The target was a bacterial protein containing a winged helix-turn-helix domain, and the sequence used may be only one domain of it. The site lay mainly along its N-terminal helix and part of a later helix.

Target sequence: MLTHIGITAGEIWQYLDQKESATLDELVRNIKKPRELVLMSLGWLSREGHVSVGDEHSNYVARLSSSSHA

Starting minibinder, 90 residues: ESFEEILESLSAEEFLELMRQIFEAVEALEEEGFEEFFSSPLVADIVIAIPFYYNVLQHAARSGDEEALERMAREMKRRIRRFLEEVLSQ

Predicted starting complex, target first:
């Protein structure tokens, strides 16, 4: 389970590196992982400072933090 | 020479190969059902970090983004050092 959170976190990071931002729905659709796993990975990424998550238009929006952005 | 000194001396490419080997070892332990080794918060945290940083380092290397590669390698080296310091301070 724990390695799956890390793998999914890496996929989210790569997606955001290309797209600059994504809604939770976009992440779930495009990464093709269970929504629960995407949420756990976003939580870890946010706690680590790699991703920031905001609330825009009644949807969560994730983007890379400046320290993580290439 | 300490492990920390060896770690600091690795090139980004050498470190990426080390990360690959560590990731494979951790996956094998998880598949064999050794979850009791992952019960502590310190171990659980680094078990998540390993595949994340391996994927990020691979991505940076494939995209030719040398600054991102060096930056993310330094971050993971710091995390490994901090992990070892915490474990050894017990």
């Amino acid at each position: 389970m724990l390695t799956h959170i890390g793998i999914t976190a890496g996929e989210i990071w790569q997606y955001l590196d290309q797209k600059e931002s994504a809604t939770l729905d976009e992440l779930v659709r495009n990464i093709k992982k269970p929504r629960e796993l995407v949420l756990m990975s976003l939580g870890w990424l946010s706690r680590e400072g790699h991703v920031s998550v905001g609330d825009e238009h009644s949807n969560y929006v994730a983007r890379l933090s400046s320290s993580s952005h290439a | 020479e300490s492990f920390e000194e060896i770690l600091e001396s690795l090139s980004a490419e050498e470190f990426l190969e080390l990360m690959r080997q560590i990731f494979e070892a951790v996956e094998a332990l998880e598949e064999e059902g050794f979850e009791e080794f992952f019960s502590s918060p310190l171990v659980a945290d680094i078990v998540i970090a390993i595949p994340f940083y391996y994927n990020v380092l691979q991505h940076a290397a494939r995209s030719g983004d040398e600054e991102a590669l060096e930056r993310m390698a330094r971050e993971m080296k710091r995390r490994i050092r901090r992990f070892l310091e915490e474990v050894l301070s017990q």

All structures and effects came from comparing computed models, and none was measured. Each variant was made from the best design so far, called the template, and judged against it. Residues belong to the binder unless marked as the target's.

The first variant, I48P + P51A + V56I, altered helix 4, where I48 touched target L2, I5 and W44, P51 touched target T3, G6 and I7, and V56 touched target W13. Predicted affinity was higher, and this became the template. P48 and A51 gave up target I5 and I7, respectively, but I56 also reached target G10 and Q14, and R82 gained a salt bridge to target E48. Isoleucine's extra carbon may have improved packing, although no substitution was isolated.

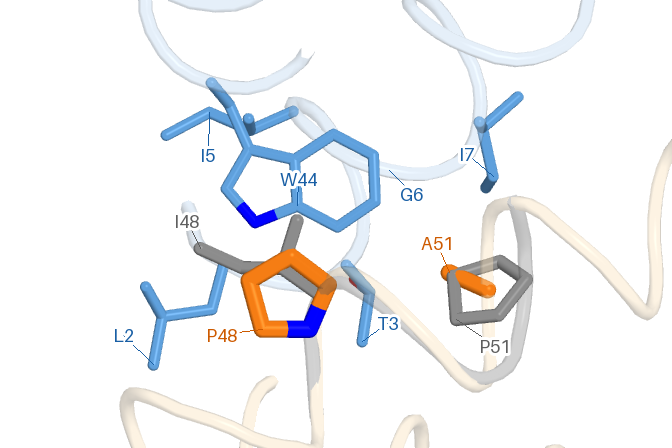
I48P + P51A, with old side chains gray, new ones orange, and target residues including L2, G6 and W44 blue. Dashes in these pictures mark polar contacts in a single prediction; the discussion ignores those that don't recur across predictions.

In E30H + A44G + F52P, the original E30 hydrogen-bonded to the target's N-terminal backbone, A44 grazed target L2, and F52 lay among target G6, A9, G10, W13, W44, L45 and H50. Predicted affinity was far lower, and no reliable pose emerged. Losing both the glutamate and the aromatic ring was a plausible cause.

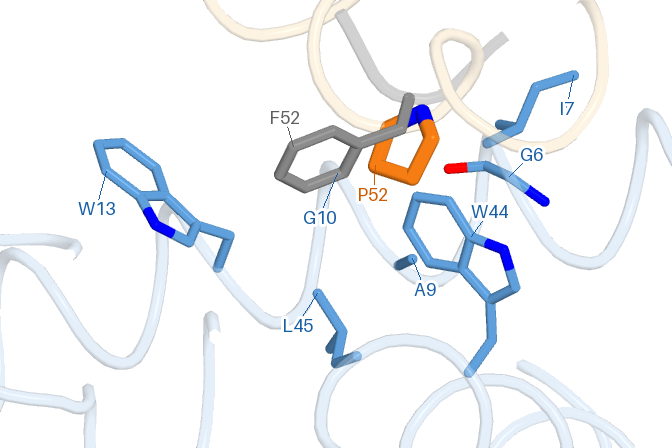
F52P laid onto the earlier pose, near target G6, W13 and W44.

Next came L10M + F23Y + E75Q. Of the old residues, only F23 made steady contact, with target T3 and I7. The variant had higher predicted affinity and replaced the template. Y23 kept those partners, Q75 hydrogen-bonded to the backbone of target S68, and A51 reached target I7. Either new contact could have helped.

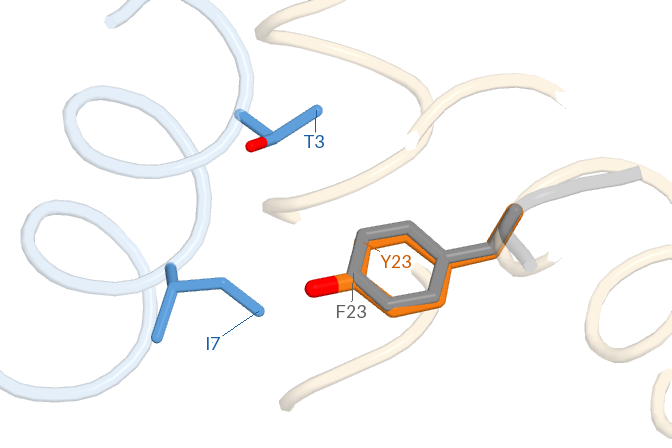
F23Y beside target T3 and I7.

E30Q + A44I + A51V changed the glutamate at the target's N-terminus and the alanines facing target L2 and target T3, G6 and I7. The result was a much lower predicted affinity. Q30 held target T3 but lost the backbone hydrogen bonds. I44 and V51 packed against the target, while Y23 and F38 lost contact. Neutral glutamine probably suited the helix's positive end less well, and added bulk may have displaced neighbors.

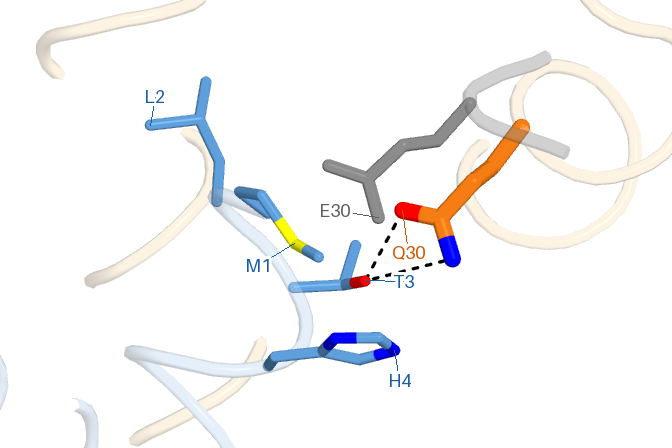
E30Q beside target M1, L2 and T3.

D45S + P48V + M72A replaced an acid near target E48, the proline against target L2 and W44, and a methionine on target W13. Predicted affinity fell sharply. V48 added target I5, but A72 made no steady contact and Y53 lost its hydrogen bond to target H50. These losses may have outweighed any relief of charge repulsion.

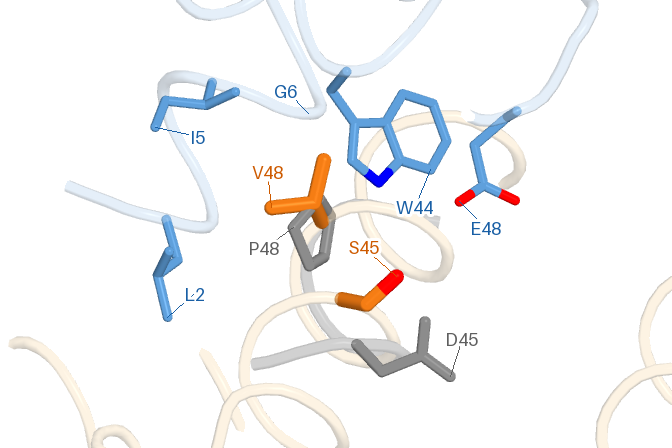
P48V + D45S near target L2, W44 and E48.

V26A + D45S + A68L removed the same acid, along with a valine that brushed target T3 and an alanine without steady contact. Predicted affinity was essentially unchanged, so the template stayed. The like-charge pairing disappeared and L68 reached target W13, suggesting that the repulsion cost little, unless opposing effects cancelled.

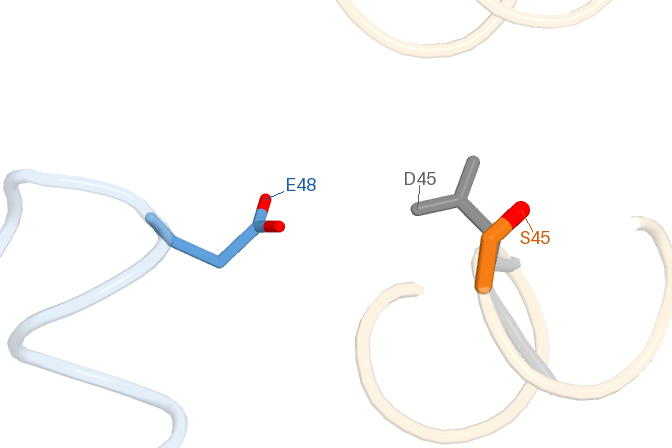
D45S near target E48.

In V26T + Y53Q + R82G, the lightly touching valine changed together with the partners of target H50 and E48. Predicted affinity was far lower. Neither Q53 nor G82 held the target, and R79 also lost its salt bridge to target E48. Loss of these polar contacts was the likely cause.

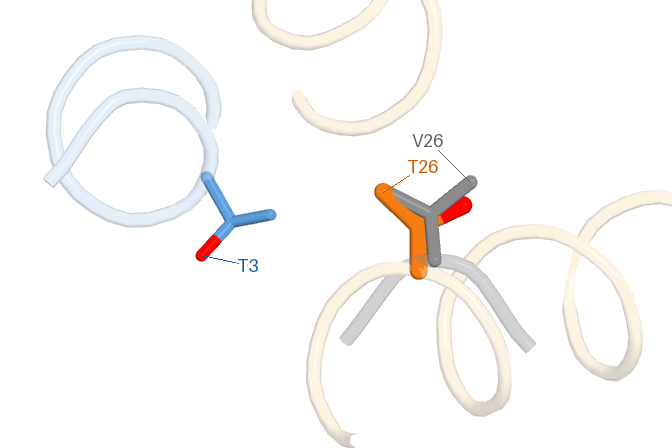
V26T beside target T3.

F15L + V26A + V87I involved two residues without steady contact and the valine at the edge of target T3. Predicted affinity stayed about level, and the template was kept. A26 still brushed target T3, N55 gained target I7, and Y53 lost its bond to target H50, which suggested that this bond alone was not decisive.

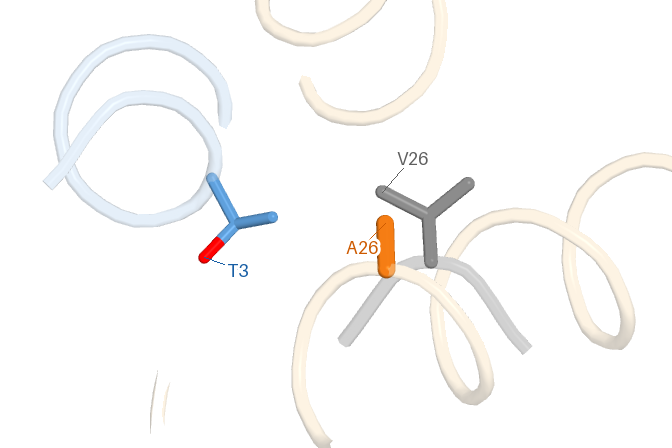
V26A beside target T3.

Before I46L + P48I + H59T, I46 had no steady partner, P48 touched target L2 and W44, and H59 hydrogen-bonded to target Q14. This combination lowered predicted affinity. I48 regained target I5 and T59 kept the hydrogen bond, so the contacts offered no clear explanation, although V47 left target T3.

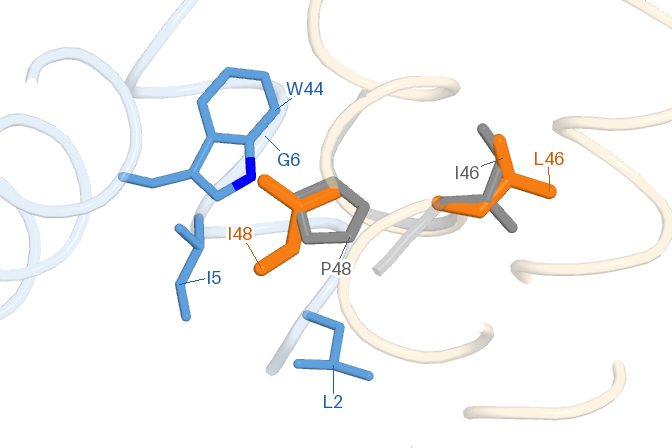
P48I + I46L near target L2, I5 and W44.

E27L + A49R + I56L changed residues that respectively grazed target T3, rested on target W44, and covered target G10, W13 and Q14. Predicted affinity was lower. L56 kept the same partners, and R49 formed a salt bridge to target E48 while R79 lost its own. The new arginine may merely have traded one bridge for another, as contacts from Y23 and Y53 slipped.

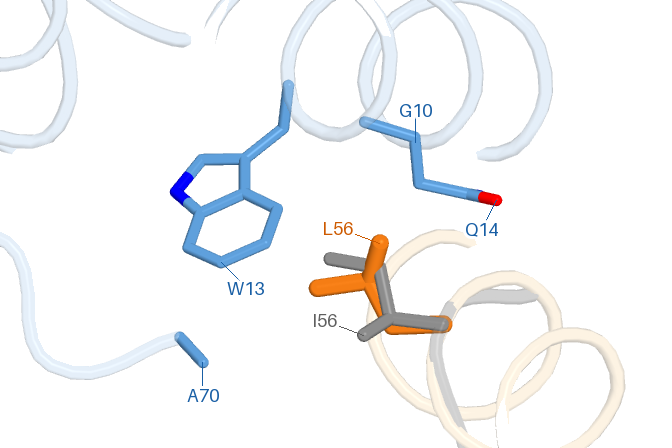
I56L among target G10, W13 and Q14.

P48L + F52T + I56Q replaced three nonpolar residues spanning target L2, W44, G10 and W13. Predicted affinity dropped steeply, and the binder could not be placed with confidence. Polar side chains at 52 and 56 presumably matched this hydrophobic surface poorly.

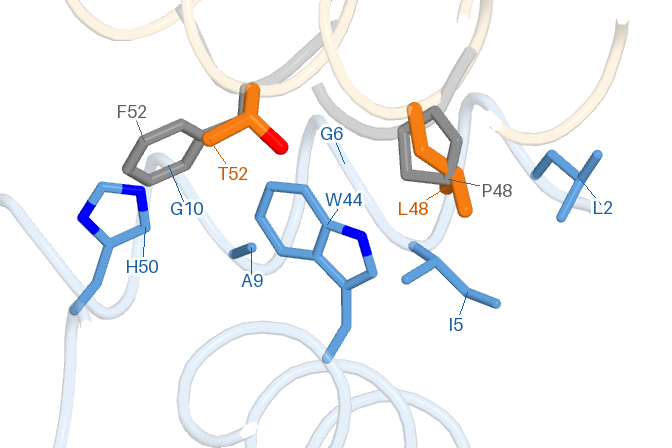
F52T + P48L laid onto the earlier pose, near target L2, G6 and W44.

E30Q + H59T + R79H altered the partners of the target's N-terminus, Q14 and E48. A far lower predicted affinity followed. Q30 kept backbone bonds to target L2 and T3 but lost target M1, T59 only packed against target Q14, and H79 lay on target H50. Both salt bridges to target E48 vanished, pointing to lost charge complementarity.

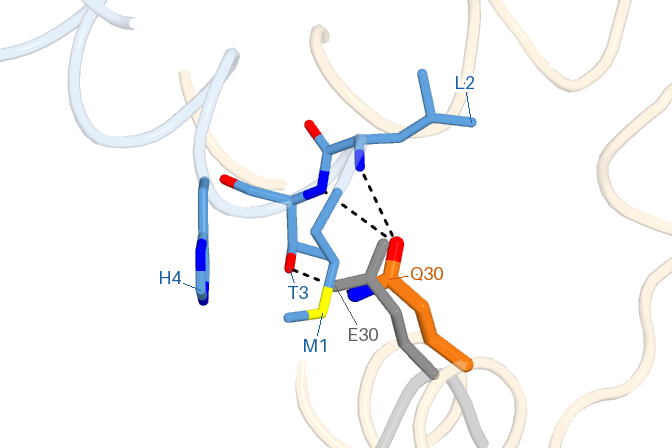
E30Q near target M1 through H4.

In E30Y + Y53Q + I56S, the outgoing residues bonded to the target's N-terminus and H50 and packed around target W13. Predicted affinity was much lower, with no dependable pose. The variant probably sacrificed hydrogen bonding and nonpolar packing together.

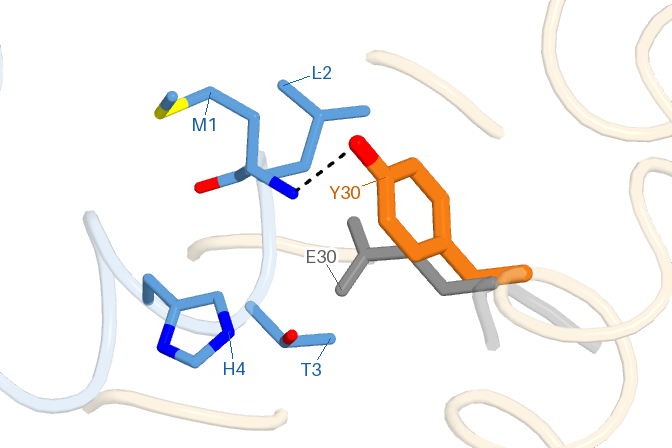
E30Y with target M1, L2 and T3.

F3L + P48V + H59T changed a phenylalanine without steady contact, the proline on target L2 and W44, and the histidine on target Q14. Predicted affinity came out lower. V48 added target I5, T59 kept its hydrogen bond, and V47 again left target T3. Branching at 48 may have shifted the helix, but H59T could equally have been responsible.

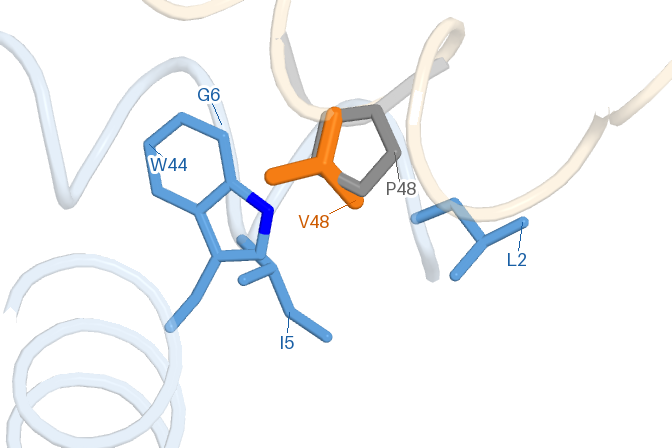
P48V near target L2, I5 and W44.

F38R + H59L + Q75I replaced a ring on target L2 and the hydrogen-bond partners of target Q14 and S68. Predicted affinity was far lower. R38 and L59 still packed, but the hydrogen bonds at 59 and 75 disappeared, as did those from N55 to target E11 and Q14. These polar sites seemed poorly served by nonpolar side chains, as did target L2 by arginine.

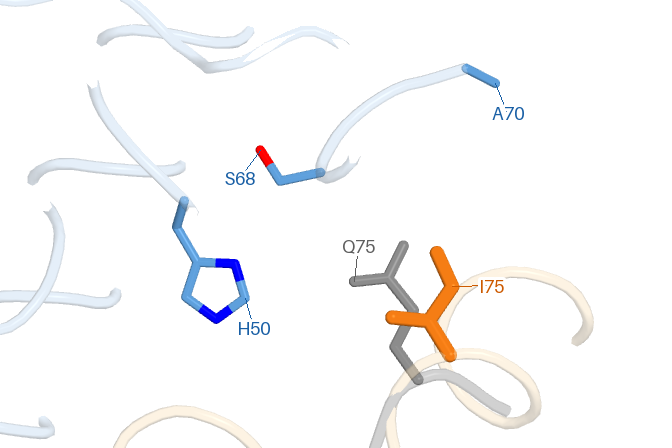
Q75I near target H50, S68 and A70.

Y23F + I56V + Q75E restored three starting residues at positions touching target T3 and I7, target G10, W13 and Q14, and target S68. The reversal left predicted affinity much lower. F23 kept its partners, but V56 reached only target W13, and E75 lay on target H69 without the backbone bond. This was consistent with contributions from I56 and Q75, without separating them.

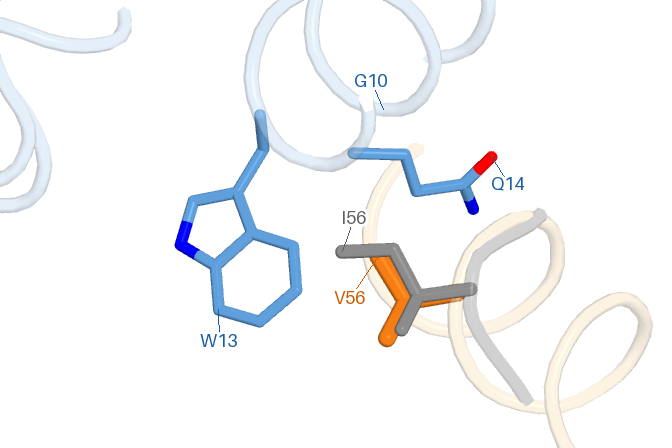
I56V among target G10, W13 and Q14.

A44M + A51V + Y53V enlarged the alanines near target L2 and G6 and removed the tyrosine bonded to target H50. Predicted affinity fell far below the template's, and the pose was uncertain. Crowding was one possible reason, as with the earlier enlargement of 44 and 51.

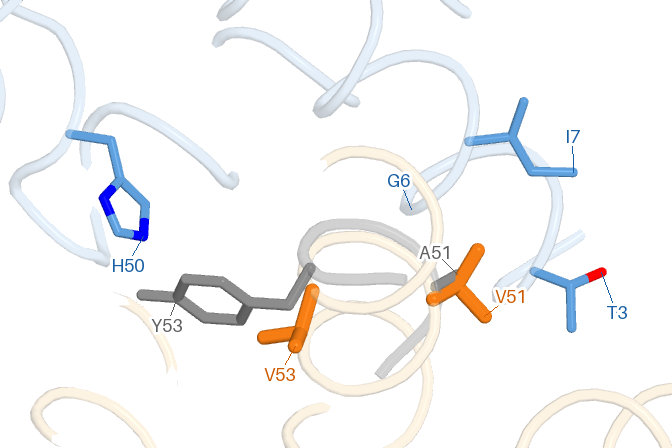
A51V + Y53V with target T3, G6, I7 and H50.

F52S + I56F + H59Y changed the ring lying among target G6, W13 and W44, and two residues touching target Q14. Predicted affinity was far lower, and no convincing complex was modelled. Aromatic rings farther along the helix apparently could not stand in for the one at 52.

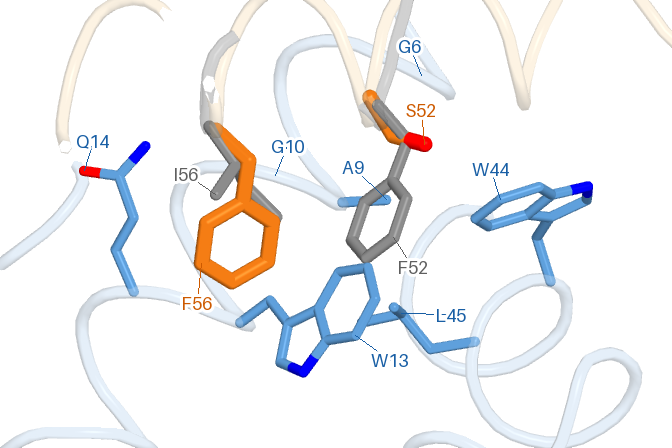
F52S + I56F with target G10, W13, Q14 and W44.

The best design carried I48P + P51A + V56I and L10M + F23Y + E75Q, and its predicted affinity was far higher than that of the start.

Final sequence: ESFEEILESMSAEEFLELMRQIYEAVEALEEEGFEEFFSSPLVADIVPAIAFYYNILQHAARSGDEEALERMARQMKRRIRRFLEEVLSQ

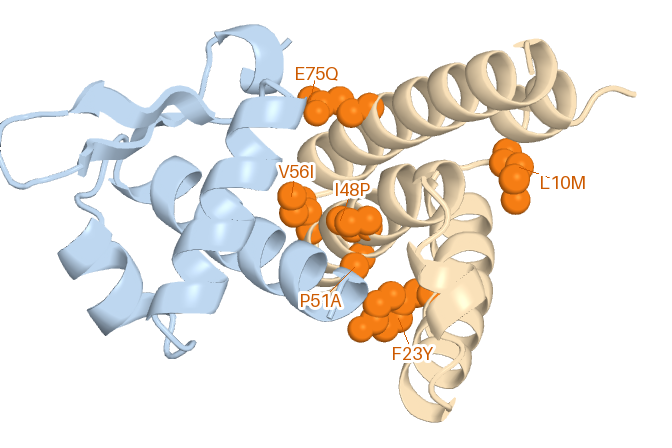
The final complex, with the target pale blue, the binder pale orange, and side chains that differ from the start as orange spheres.

The predictions favored a closely fitted nonpolar face on helix 4: phenylalanine at 52 among the target's glycines and tryptophans, isoleucine at 56, and compact proline and alanine at 48 and 51. Around it, they favored glutamate at 30 for the target's N-terminal backbone, arginines at 79 and 82 for target E48, aromatic rings at 23 and 38, and hydrogen-bonding side chains at 53, 55, 59 and 75.

They disfavored variants that removed the ring at 52, replaced the acid at 30, enlarged 44 and 51 together, or broke the salt bridges to target E48. Added contacts alone did not ensure higher predicted affinity. Because substitutions always came in threes, each preference at a single position remained an inference.